Client: The target is a putative pterin-4-alpha-carbinolamine dehydratase from bacteria.

Target sequence: MSEHALSQPAIHLALKHLPSWQYQNNFIVNSYRFKNFVQAFEFMGRVADYAEQQNHHPDWSNCYNKVDISLTTHELGGVSERDFKLATLIEDLYQQYYLTK

Starting binder: SSFPEESLRAAIRLARASRDPDLREMAKYLLAYLRGGVIYPGAFELLKRMSREAKEELVRIFDEAEREARRRLASR

Here is the predicted structure of the unmutated complex.
Amino acid sequence: MSEHALSQPAIHLALKHLPSWQYQNNFIVNSYRFKNFVQAFEFMGRVADYAEQQNHHPDWSNCYNKVDISLTTHELGGVSERDFKLATLIEDLYQQYYLTK
Amino acid sequence: SSFPEESLRAAIRLARASRDPDLREMAKYLLAYLRGGVIYPGAFELLKRMSREAKEELVRIFDEAEREARRRLASR
Repeated sequence: MSEHALSQPAIHLALKHLPSWQYQNNFIVNSYRFKNFVQAFEFMGRVADYAEQQNHHPDWSNCYNKVDISLTTHELGGVSERDFKLATLIEDLYQQYYLTK
Repeated sequence: SSFPEESLRAAIRLARASRDPDLREMAKYLLAYLRGGVIYPGAFELLKRMSREAKEELVRIFDEAEREARRRLASR
């Protein structure tokens, strides 16, 4: 069984389960805001742990209390189920521990 | 922009003044971030090993830093 990049219609269908995420330029992307830098920083450390466990790593950046996350599957040339698996873990992490405002 | 930068500058100053050596070490990572835009992996490792009390102080430091930044920007 082979992994494959998802079609754009399949991506948009899957994004209905992640309403804060968008498809942009062959990535799925989201931005998360936190109460302060410490929470944003702690969140990034937890996401890094997930990325190691899944052997799949985001393209991301941080500015103070904001974390920008972009996901794609480089070796497949596009967004795949691996990206959605990680995005779901990230969203669940945020909703469970960091949604405070 | 100026609020995030002012907040980070204030947080660095407050963390450097802490009696907790982990807070003073975190200030070094925060300064590197301010100057170069890079969060070194050691900062994540430091946060993981910091005591609960140290983490709570770090949160209080950032809360005070935000208040200070708001006061400074409001005077403009």

Consultant: All structures and binding effects here are predicted by computation rather than measured.

Client: The first trial combines L30F, Y33V and A43V. In the starting binder, Leu30 rests against target Phe37, Tyr33 hydrogen-bonds to target Asn62, and Ala43 touches target Phe41. What happens?

Consultant: Predicted affinity is lower, and no reliable binding pose emerges. Valine cannot make tyrosine's side-chain hydrogen bonds, and the other changes may crowd the interface, but their effects cannot be separated. The starting binder remains the template, meaning the best design so far.

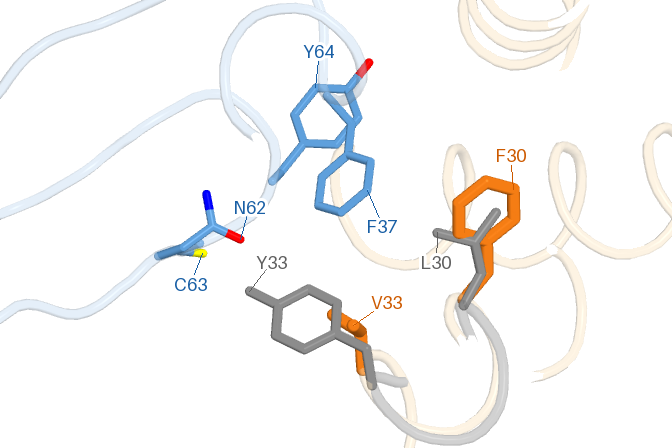
Y33V and L30F are overlaid on the template's pose near target Phe37, Asn62 and Tyr64, with old side chains gray, new ones orange and target residues blue. These views use one predicted model apiece and draw its polar contacts as dashes; some don't hold up in repeat predictions, and the text doesn't count them.

Client: What about M26I? The binder's Met26 lies against target Phe41.

Consultant: It scores below the template, and its placement is uncertain. Isoleucine is also hydrophobic, but it branches near the backbone and may lack the flexible reach that brings methionine to the ring.

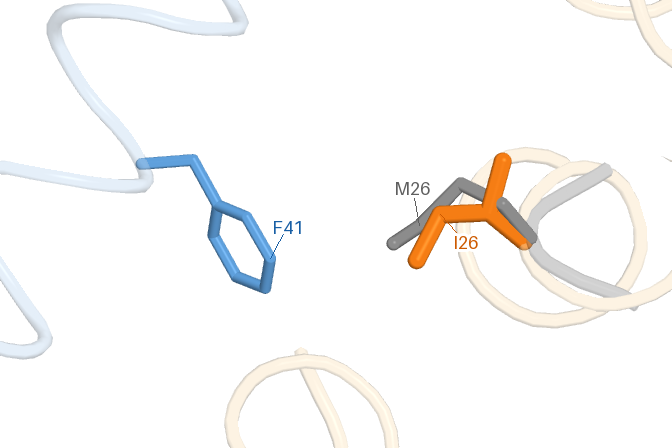
M26I is overlaid on the template's pose beside target Phe41.

Client: K48N replaces the binder lysine that forms a salt bridge with target Asp49. How does it fare?

Consultant: The change is predicted to diminish binding. There is no dependable pose to inspect, but a shorter, neutral asparagine presumably gives up the charge attraction.

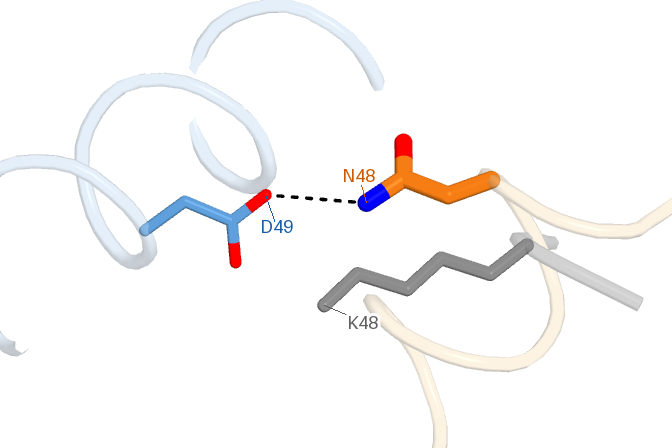
K48N is shown with target Asp49.

Client: And L58F? Leu58, in the binder's fourth helix, touches target Val38.

Consultant: The modelled interface improves greatly. Phe58 keeps the Val38 contact and also reaches target Phe41. These hydrophobic residues sit about a helical turn apart, and the larger ring probably covers them more fully. This variant becomes the template.

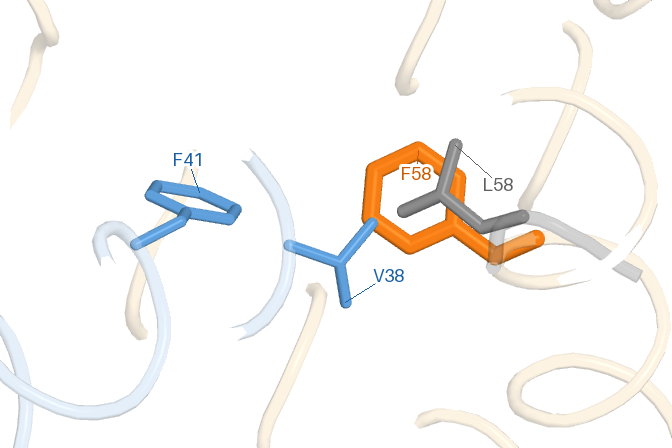
L58F is shown with target Val38 and Phe41.

Client: What does L30M do? Leu30, in the binder's second helix, contacts target Phe37.

Consultant: Predicted affinity is far lower, with no trustworthy pose. Both side chains are nonpolar, so leucine's compact, branched shape may matter as much as its hydrophobicity.

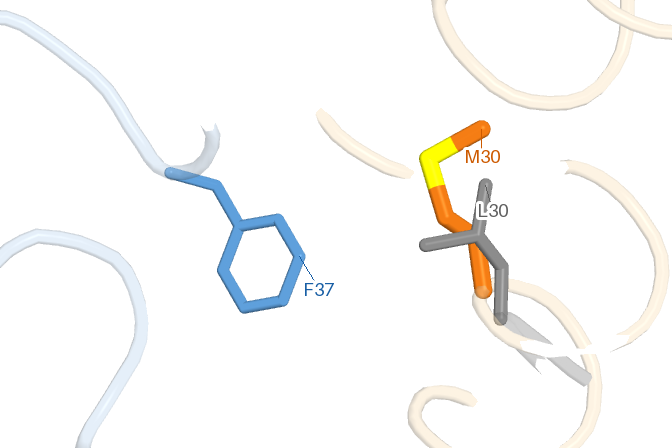
L30M appears beside target Phe37.

Client: F3G removes a ring from the binder's first helix that only grazes target Tyr64. What is the result?

Consultant: It scores far below the template. Gly3 makes no lasting target contact, binder Leu8 and Phe62 lose touch with Tyr64, and binder Phe58 leaves target Phe41. Phe3 may brace its neighbours, or flexible glycine may loosen the helix.

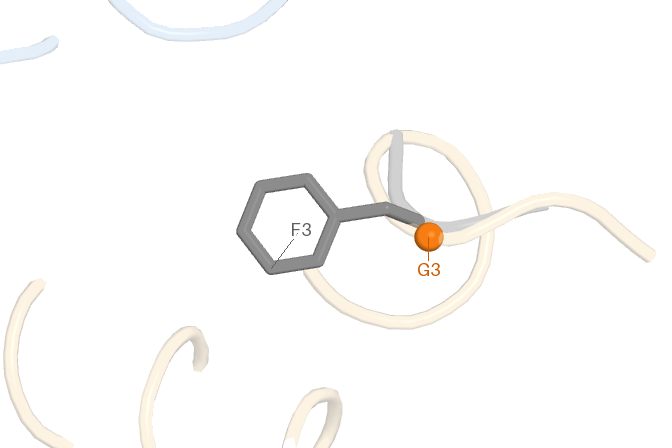
F3G is shown with the old binder overlaid on the new pose and no target residue close enough to draw.

Client: The next trial joins P4F, Y33S and E66W. Binder Pro4 touches target Tyr64, and binder Glu66 hydrogen-bonds to it. Binder Tyr33 leans on target Phe37 and hydrogen-bonds to the target's Asn62 and Tyr64 backbone.

Consultant: The combination is predicted to destabilize the complex severely, and the new contacts are unresolved. Serine probably falls short of tyrosine's partners, while the added rings could crowd Tyr64. No single change can be blamed.

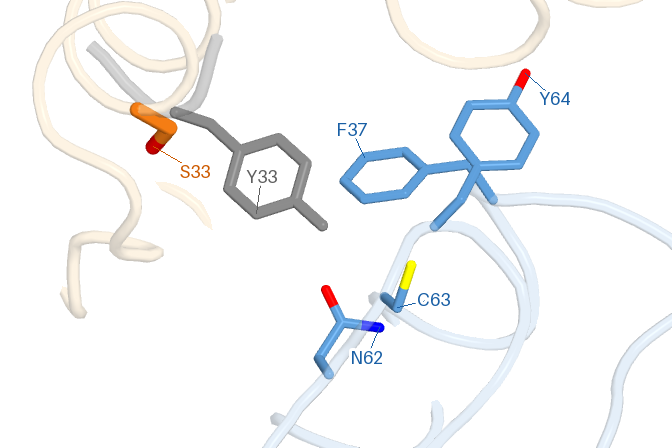
Y33S is overlaid on the template's pose near target Phe37, Asn62 and Tyr64.

Client: How about L8P? In the template, the binder's Leu8 sits against target Tyr64.

Consultant: Predicted affinity is much lower, and the binder cannot be placed reliably. Proline lacks the backbone hydrogen that helical hydrogen bonding uses, so it likely distorts the first helix as well as removing leucine's contact surface.

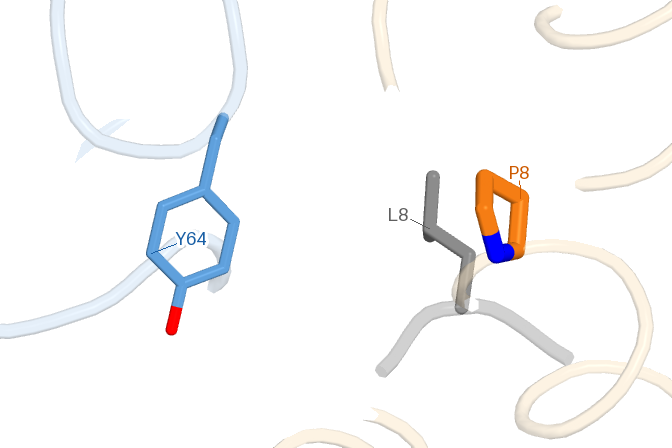
L8P is shown with target Tyr64.

Client: Now take Y33W, L47F and F58L. Binder Tyr33 meets target Phe37 and hydrogen-bonds to Asn62 and the Tyr64 backbone. Binder Leu47 touches target Phe41 and Glu42, while binder Phe58 spans target Val38 and Phe41.

Consultant: The modelled interface deteriorates. Trp33 touches Phe37 and Asn62 without the hydrogen bonds, Phe47 adds Val38, and Leu58 loses Phe41. Elsewhere, binder Pro4 shifts from target Tyr64 to Cys63, binder Leu8 leaves Tyr64, and binder Phe62 leaves Val38. Undoing L58F and losing the hydrogen bonds are plausible costs, though this trial isolates neither.

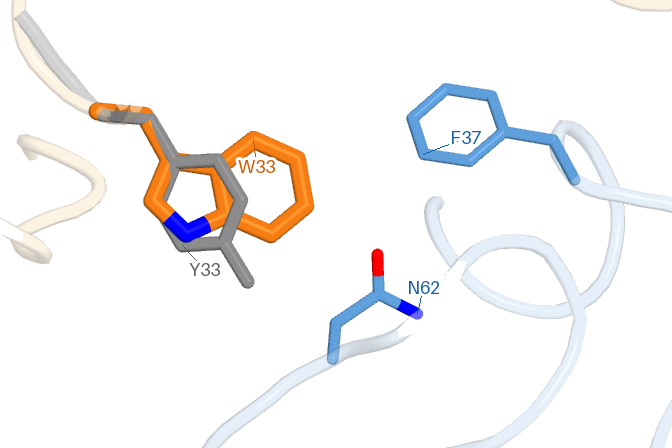
Y33W is shown near target Phe37 and Asn62, with the old binder overlaid on the new pose.

Client: What about L8D, L30F and F58Y together? On the target, the binder's Leu8 meets Tyr64, its Leu30 meets Phe37, and its Phe58 meets Val38 and Phe41.

Consultant: That variant scores far below the template and has no convincing pose. Aspartate brings a charge and tyrosine a hydroxyl to largely nonpolar contacts, while Phe30 adds bulk. Any of these could contribute.

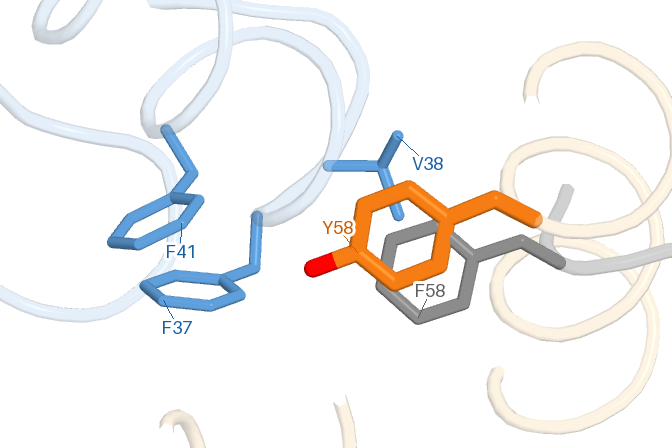
F58Y appears with target Phe37, Val38 and Phe41.

Client: Another trial makes M26V, I39L and F44L. Binder Met26 touches target Phe41, and Ile39, in a binder loop, touches target Phe37 and Phe41. Binder Phe44 covers target Phe41, Met44 and Gly45.

Consultant: The set is predicted to diminish binding sharply, leaving the arrangement uncertain. All the replacements stay hydrophobic, but they are smaller or differently branched, so together they may leave gaps around Phe41.

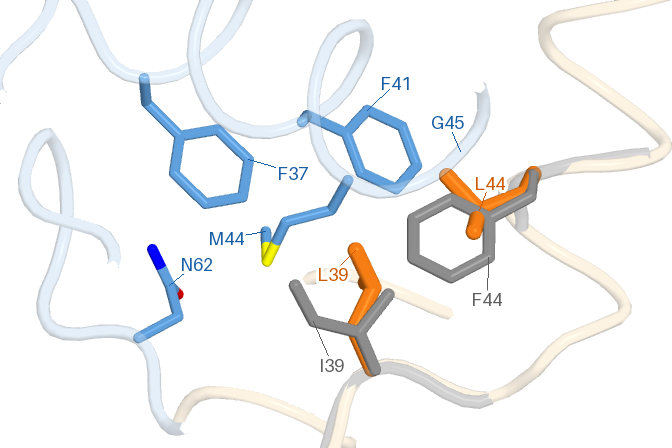
F44L and I39L are overlaid on the template's pose near target Phe37, Phe41, Met44 and Gly45.

Client: And Y40L? Tyr40 sits in a binder loop and has no consistent contact with the target.

Consultant: Predicted affinity is higher, so Y40L joins L58F in the template. Leu40 has no consistent target contact either, and the contacts do not explain the gain.

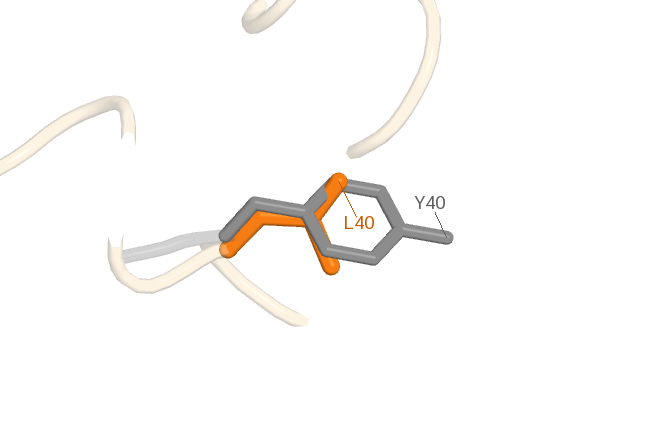
Y40L is shown with no target residue near enough to draw.

Client: K48D changes Lys48 in the binder's third helix, the salt-bridge partner of target Asp49. What follows?

Consultant: It is predicted to destabilize the complex greatly. Asp48 puts a negative charge near the negative Asp49. Neutral asparagine carries a smaller penalty against its own template, which suggests that losing the attraction hurts and adding repulsion hurts more.

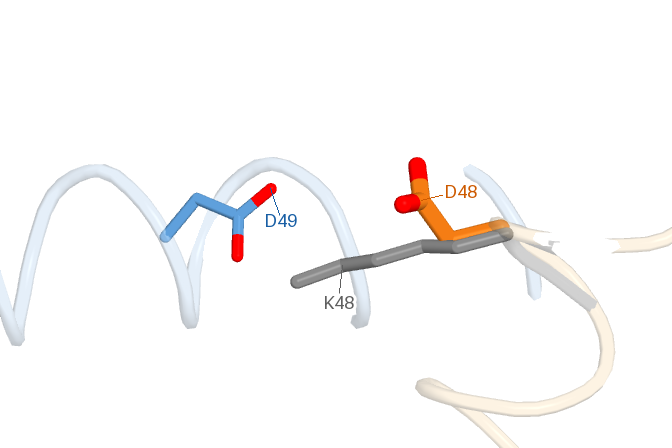
K48D is shown with target Asp49.

Client: How does E66H fare? Glu66, in the binder's fourth helix, hydrogen-bonds to target Tyr64.

Consultant: It scores far below the template, with no well-defined pose. Histidine can form hydrogen bonds too, but it may lack the reach and geometry of glutamate's carboxylate.

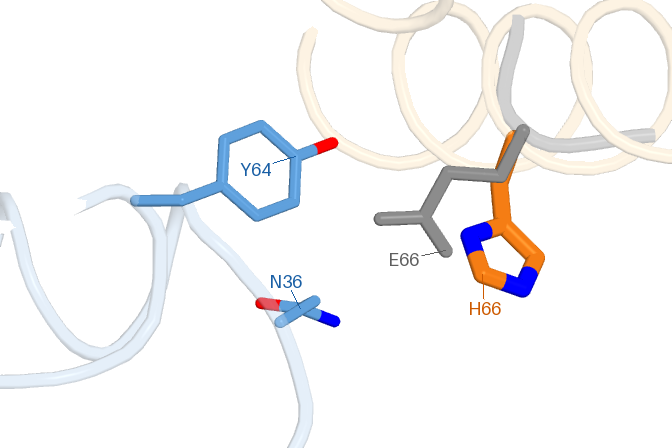
E66H is overlaid on the template's pose near target Asn36 and Tyr64.

Client: What about P4E, L47Y and S75A? Binder Pro4 touches target Tyr64, binder Leu47 lies against target Phe41 and Glu42, and binder Ser75 has no regular target partner.

Consultant: The combination is predicted to boost binding and is carried into the template. Glu4 still touches Tyr64, and Ala75 gains no partner. Tyr47 keeps leucine's contacts and adds a hydrogen bond to Glu42. A ring tipped with a hydroxyl plausibly suits this border between nonpolar and charged surface, but the gain belongs to the changes as a group.

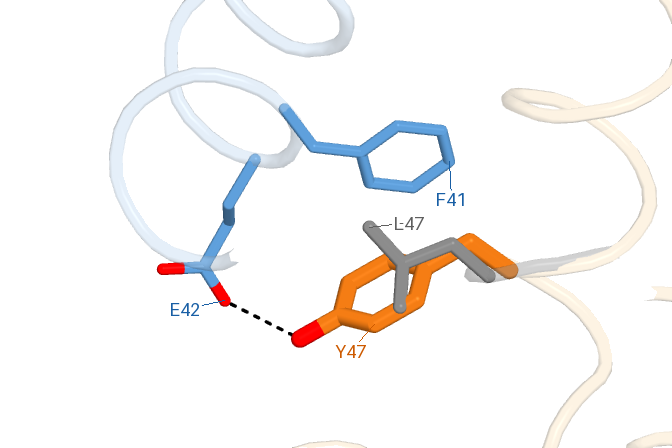
L47Y is shown with target Phe41 and Glu42.

Client: And Y33A? The binder's Tyr33 now rests against target Phe37 and Asn62, hydrogen-bonding to Asn62 and the backbone of target Tyr64.

Consultant: Predicted affinity is lower, so the template keeps Tyr33. Ala33 makes no sustained target contact. The likely cost is losing both the ring's packing and the hydroxyl's hydrogen bonds.

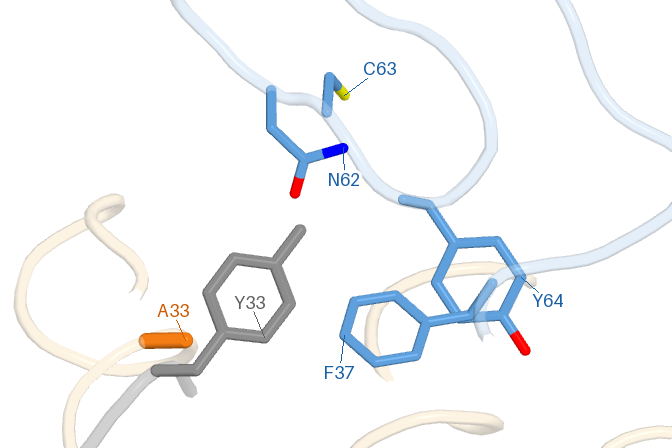
Y33A appears with target Phe37, Asn62, Cys63 and Tyr64.

Client: Which design ranks best overall?

Consultant: The one carrying P4E, Y40L, L47Y, L58F and S75A. It scores far above the starting binder, and its interface is predicted with confidence.

Final binder: SSFEEESLRAAIRLARASRDPDLREMAKYLLAYLRGGVILPGAFELYKRMSREAKEEFVRIFDEAEREARRRLAAR

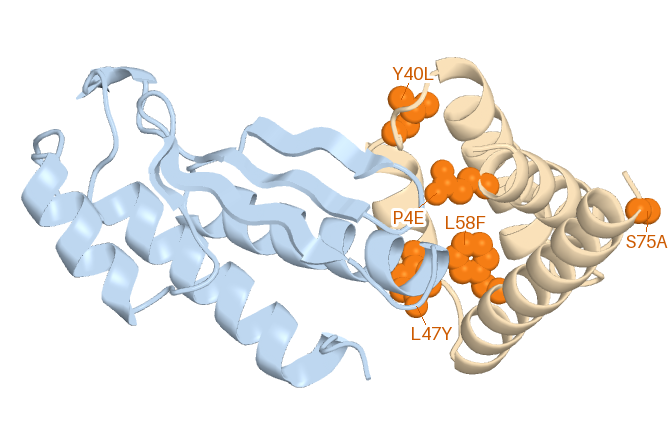
The whole final complex shows the target in pale blue and the binder in pale orange, with side chains that differ from the start as orange spheres.

Client: What does this target want from a binder?

Consultant: The predictions favor close hydrophobic cover of the target's helical patch at Phe37, Val38 and Phe41. The binder supplies it through Met26, Leu30, Ile39, Ala43, Phe44, Phe58 and Phe62. Shape appears to matter: single changes favor phenylalanine over leucine at 58, methionine over isoleucine at 26, and leucine over methionine at 30.

Around that patch, they favor matched polar partners. On the binder, that means tyrosine at 33 for target Asn62 and the Tyr64 backbone, glutamate at 66 for target Tyr64, and positively charged lysine at 48 for target Asp49. Tyrosine at 47 appears to suit target Glu42, though its support comes from a combined trial. The binder's first helix also meets Tyr64 through Glu4, Ser7 and Leu8, perhaps braced by Phe3. Leucine is preferred to tyrosine at binder position 40 for reasons that remain unclear.

In the binder, the predictions argue against glycine at 3, proline at 8, trimming Tyr33 to alanine, histidine at 66 and a negative charge at 48. They also caution against treating hydrophobic side chains as interchangeable.